Mutational series of a minibinder against a bacterial PARP-type domain-containing protein

Target sequence: MLRHRRLEHRFVTHVPDRLEPGVLYISVEYCTVSHLCCCGCGEEIVTPLSPTDWKLTYNGESVTLSPSIGNWSLNCRSHYFIERSRIAEALPWSDEEIAEGQRRNREAKRRYYGTSENSDGDSGKPKSLARSNDSNVGIWTRMMRLLRRP

Starting minibinder: MEKEVEAAIYQRNENGNEVLIQLVAQREPGEPYTFPVTLSAKWSDEEEYEELARKIFDDFFDAKRKAISLLREYSALGYVPFRLLLRV

All structures and effects on binding were predicted from computer-generated interfaces, and none was measured.

(1) The first round combined K66→G and E73→S in the binder's helix, where neither original residue had a steady target contact. The predicted change in binding was a decrease, and the starting design remained the incumbent. The variant could not be placed reliably on the target. Glycine and serine both favor helices less than the residues they replaced, so the fold may have been destabilized.

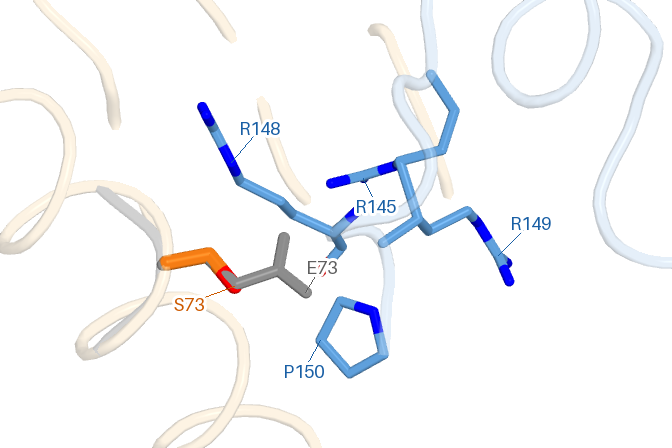
E73→S overlaid on the earlier design's pose, with the old side chain gray, the new one orange, and target R145, R148, R149 and P150 blue. Only one of the repeated predictions is pictured each time, with dashes for its possible hydrogen bonds; the discussion ignores those that don't recur across predictions.

(2) I56→K altered a strand 4 residue with no persistent target contact, and R87→K a loop arginine that hydrogen-bonded to the backbone of target P51 and lay against target P51 and K55. The modelled interaction suffered, and both mutations were dropped. No dependable pose emerged. Lysine may have substituted poorly for arginine, or a charge at 56 may have disturbed the fold.

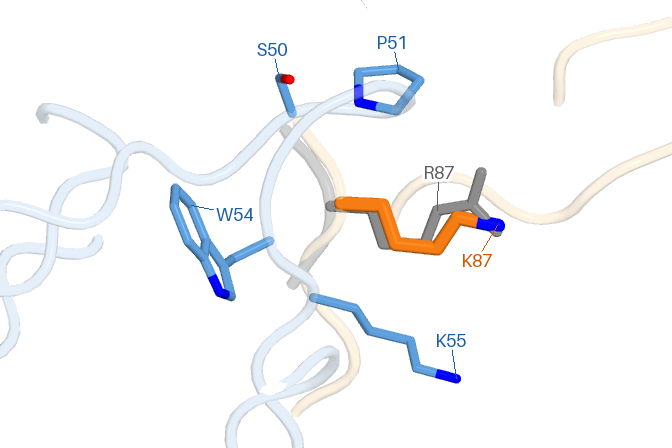
R87→K with target S50, P51, W54 and K55.

(3) E6→F replaced a strand 1 glutamate that touched target P51 and hydrogen-bonded to target Y112. The mutation was predicted to enhance affinity and entered the incumbent. The phenylalanine rested against both residues, whose rings probably suited an aromatic neighbor better than a charged one. As the pose shifted, binder E4 gained a hydrogen bond to target Y112, binder A25 lost contact with it, and binder Y33 and R27 approached target R111, the latter bringing like charges together.

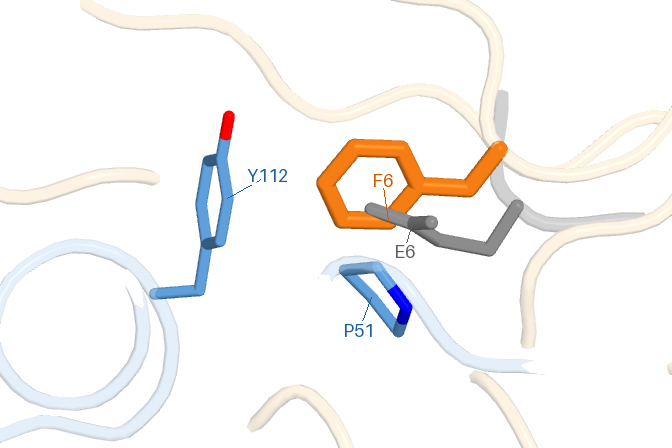
E6→F with target P51 and Y112.

(4) K55→E reversed the charge of a binder strand 4 lysine that contacted target D134 and hydrogen-bonded to its backbone. Computed binding increased, and the mutation was kept. The glutamate lay against target N136 and hydrogen-bonded to it and to target W140, suggesting that a carboxylate suited the donor groups in this region.

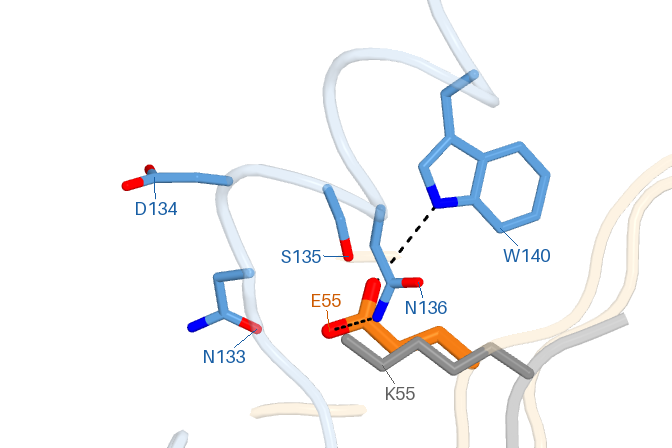
Binder K55→E with target N133, D134, S135, N136 and W140.

(5) L84→E changed a strand 5 leucine that sat against target F11 and Y58 and shared a backbone hydrogen bond with the latter. The predicted interaction suffered severely, and leucine was retained. The variant had no trustworthy pose, plausibly because burying a charge beside these aromatic residues disrupted the pairing of binder and target strands.

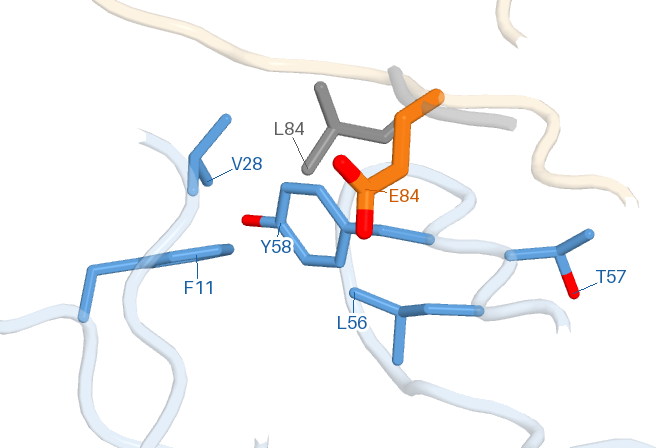
L84→E overlaid on the earlier design's pose, with target F11, V28, L56, T57 and Y58.

(6) L84→F replaced the same leucine, beside target F11 and Y58, with an aromatic residue. It was modelled as roughly affinity-neutral and was not adopted. Phenylalanine preserved those contacts and the backbone bond and also reached target V28 and L56, while a shift in pose cost binder E55 its bond to target N136. The site apparently accepted more nonpolar bulk without net benefit.

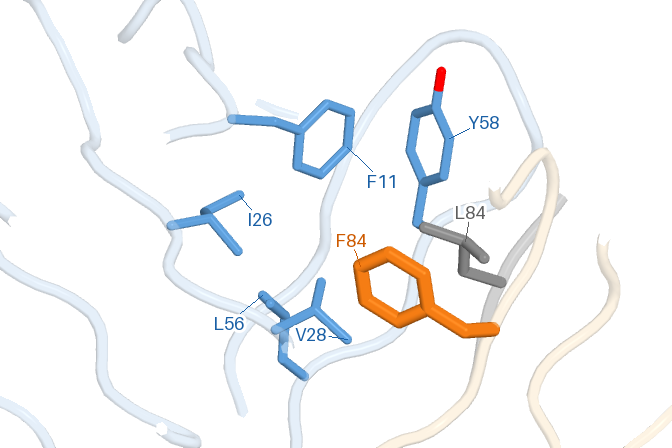
L84→F with target F11, I26, V28, L56 and Y58.

(7) E4→I was paired with R87→V. In strand 1, E4 had touched and hydrogen-bonded to target Y112, while R87 had bonded to the target P51 backbone and contacted target P51 and K55. Predicted binding decreased sharply, and the incumbent stood. I4 still met target Y112, and V87 met target S50, P51 and K55, but both hydrogen bonds vanished, as did that from binder E55 to target N136 in the altered pose. Nonpolar contact seemingly could not replace these bonds, although neither mutation was tested alone.

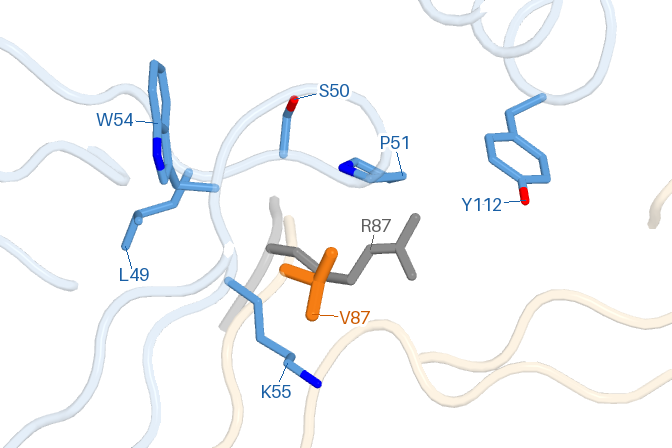
R87→V with target L49, S50, P51, W54, K55 and Y112.

(8) E55→R returned a positive charge to the binder position that hydrogen-bonded to target N136 and W140. The computed interaction suffered greatly, so glutamate stayed. The pose moved, and arginine found no lasting partner. Together with the lysine of round 4, this suggested that the site preferred an acidic acceptor to a basic donor.

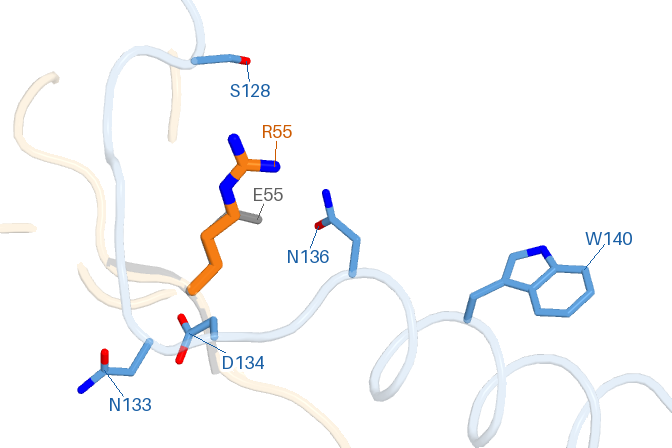
Binder E55→R with target S128, N133, D134, N136 and W140.

(9) L71→F and V88→M enlarged a helix residue lying against target V28 and the terminal residue, which only grazed target C31, L49, S50 and P51. The pair was predicted to be affinity-enhancing and was carried forward. F71 stayed on target V28, and M88 settled against target C31. In the adjusted pose, binder W43 and L77 met target L146 and L147, respectively, and binder E50 formed a salt bridge with target R142. Fuller nonpolar packing or these more distant contacts may have helped, but neither mutation could be credited separately.

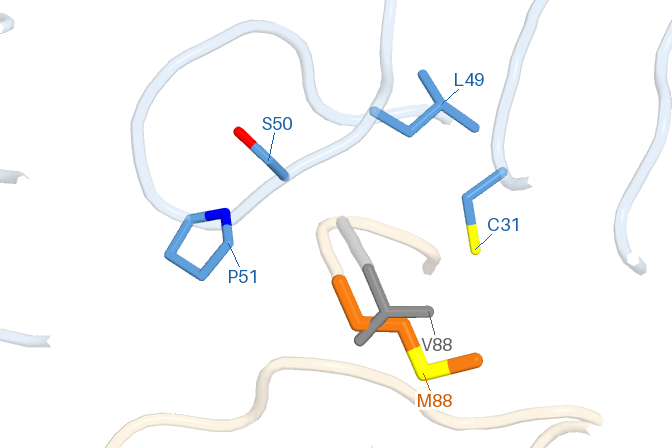
V88→M with target C31, L49, S50 and P51.

(10) F60→Y added a hydroxyl to a helix residue nestled against target P51 and Y113. Essentially no change in binding was predicted, and the incumbent was kept. Tyrosine held both contacts, although binder L86 lost touch with target C31. The ring common to both residues probably supplied what this site needed.

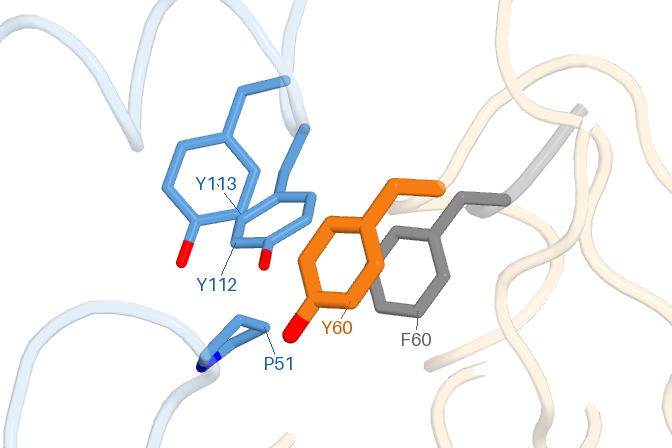
F60→Y with target P51, Y112 and Y113.

(11) W43→Y reduced the size of a loop residue that spanned target R145, L146 and R149. The modelled interaction was largely unaffected, and tryptophan remained. Tyrosine reached only target R149, and the repositioned binder lost its E50 salt bridge and the contacts of Y74 and L77 with target L146 and L147. This edge of the interface therefore appeared to contribute little.

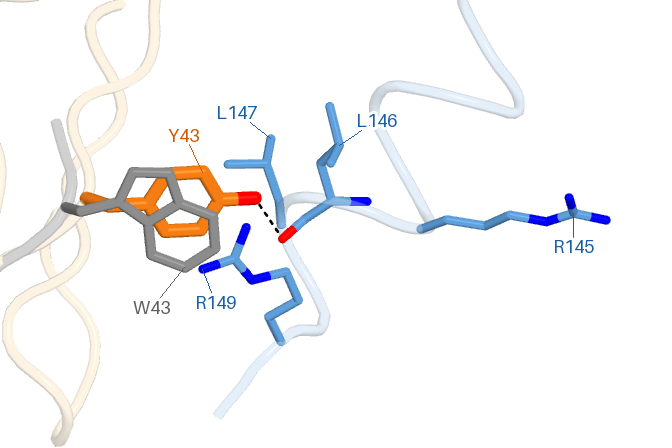
W43→Y with target R145, L146, L147 and R149.

(12) L85→E introduced a charge where a strand 5 leucine lay across target K55 and T57. It was computed to be about affinity-neutral and was not retained. Glutamate formed a salt bridge with target K55 but left target T57, and the binder also lost its E50 bridge and the L86 contact with target C31. Unlike position 84, this position faced a lysine, which likely compensated for the charge.

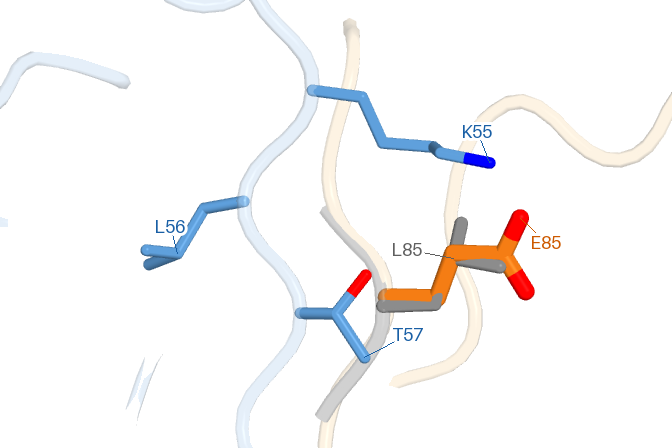
L85→E with target K55, L56 and T57.

(13) E73→D shortened a helix residue that by now touched target M143. Predicted binding showed no appreciable change, leaving the incumbent in place. Aspartate made no steady contact, and the salt bridges from binder E50 and R72 to target R142 and E29 disappeared. These pairs may have been too exposed to solvent to matter much.

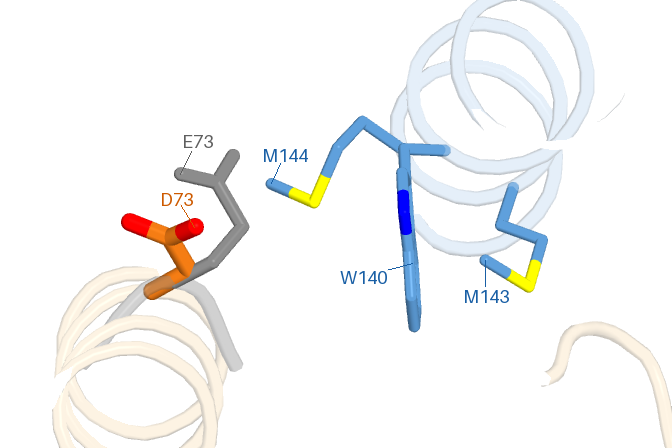
E73→D with target W140, M143 and M144.

(14) E46→N neutralized a loop residue with no consistent target partner. The interaction was predicted to be essentially unaffected, and the mutation was set aside. Asparagine likewise stayed clear of the target, which probably explained the result, although the binder's E50 bridge was again absent.

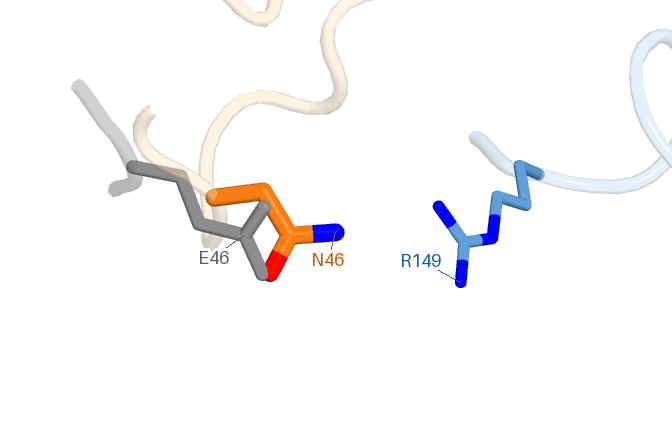
E46→N with target R149.

(15) R83→Y replaced a strand 5 arginine that merely brushed target Y58. The mutation was modelled as nearly affinity-neutral and was not taken forward. Tyrosine lay along target T57, Y58 and N59, but the pose changed, removing the binder's E50 and R72 bridges and the L85 contact with target T57. Gains and losses may have cancelled.

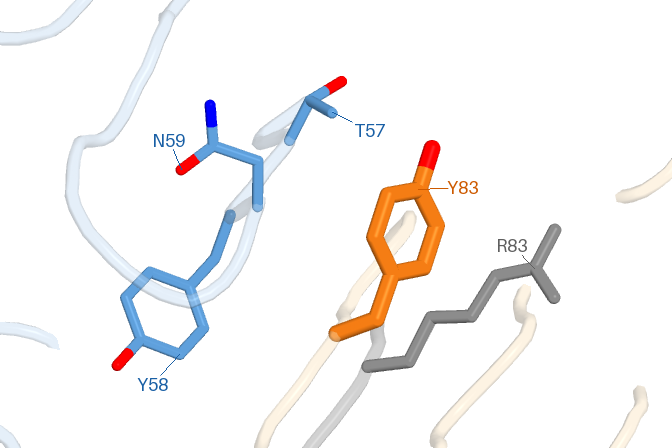
R83→Y with target T57, Y58 and N59.

(16) Y33→W and L77→M changed a loop residue adjoining target Y112 and a helix residue adjoining target L147. The computed change in binding was negligible, and neither was kept. W33 still met target Y112, whereas M77 had no stable contact. The shifted binder also lost its R72 bridge and the Y74 contact with target L146. Both mutations may have been tolerated, though opposing effects could not be excluded.

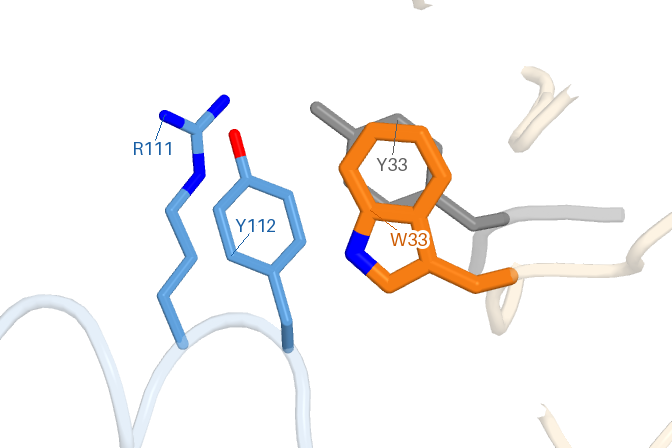
Y33→W with target R111 and Y112.

(17) L84→H replaced the leucine that, in this incumbent, contacted target Y58 and bonded to its backbone. The predicted interaction suffered markedly, and leucine stayed. Histidine maintained both interactions and added target F11. Binder L86 exchanged target C31 for L56, binder L85 left target T57, and the E50 bridge was lost. Similar losses had been tolerated before, so the contacts did not explain the drop. Given the results with glutamate and phenylalanine, polarity in a nonpolar site was the likelier cause.

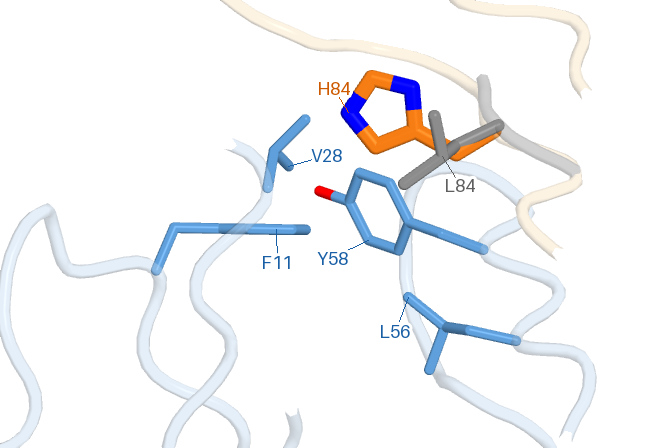
L84→H with target F11, V28, L56 and Y58.

(18) E73→W substituted a large aromatic residue for the helix glutamate beside target M143. It was predicted to be approximately affinity-neutral, and the incumbent was unchanged. Tryptophan and binder Y74 both met target M144, while the binder lost its E50 bridge and the Y74 and L77 contacts with target L146 and L147. The added bulk seemed only to redistribute contacts.

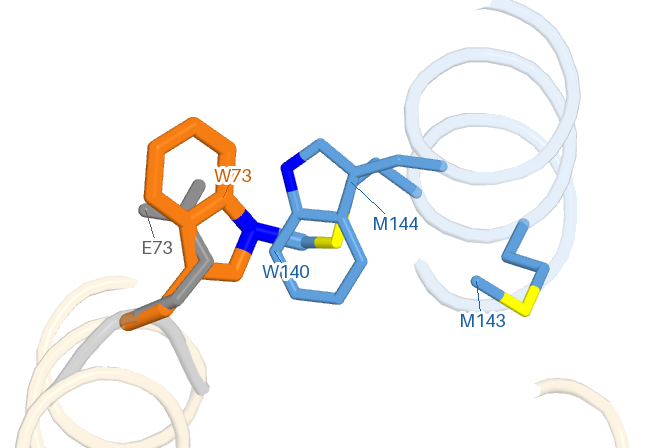
E73→W with target W140, M143 and M144.

The best design was the incumbent from round 9, carrying E6→F, K55→E, L71→F and V88→M. Its interface was modelled with confidence, and its predicted binding was far better than that of the start.

Final minibinder: MEKEVFAAIYQRNENGNEVLIQLVAQREPGEPYTFPVTLSAKWSDEEEYEELAREIFDDFFDAKRKAISLFREYSALGYVPFRLLLRM

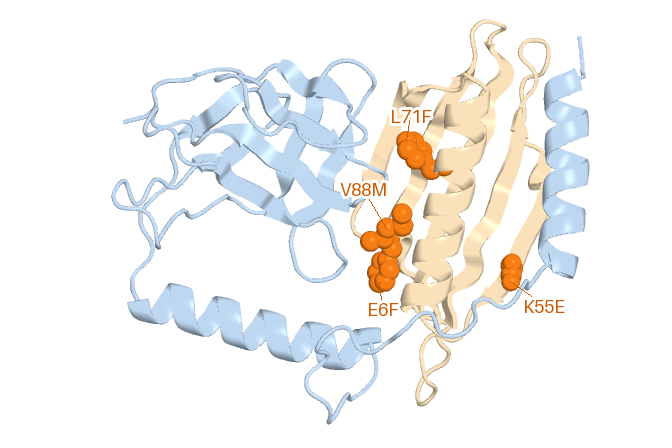
The whole final complex, with the target pale blue, the binder pale orange and the side chains that differ from the start as orange spheres.

The predictions favored a binder strand whose F82, L84 and L86 paired through the backbone with target G60, Y58 and L56. Binder position 84 needed a nonpolar side chain, leucine or phenylalanine, whereas 83 accepted tyrosine and 85 glutamate. Aromatic residues at binder 6 and 60 suited the surface formed by target P51, Y112 and Y113, and glutamate at binder 55 suited target N136 and W140. Larger nonpolar residues at binder 71 and 88, facing target V28 and C31, were favored as a pair.

The predictions disfavored glutamate or histidine at binder 84, basic residues at 55, and joint removal of the hydrogen-bonding side chains at 4 and 87. They also disfavored the glycine and serine pair in the helix and the lysine pair at 56 and 87. By contrast, the salt bridges to target E29 and R142 and the packing against target L146 and L147 could be lost with little predicted cost.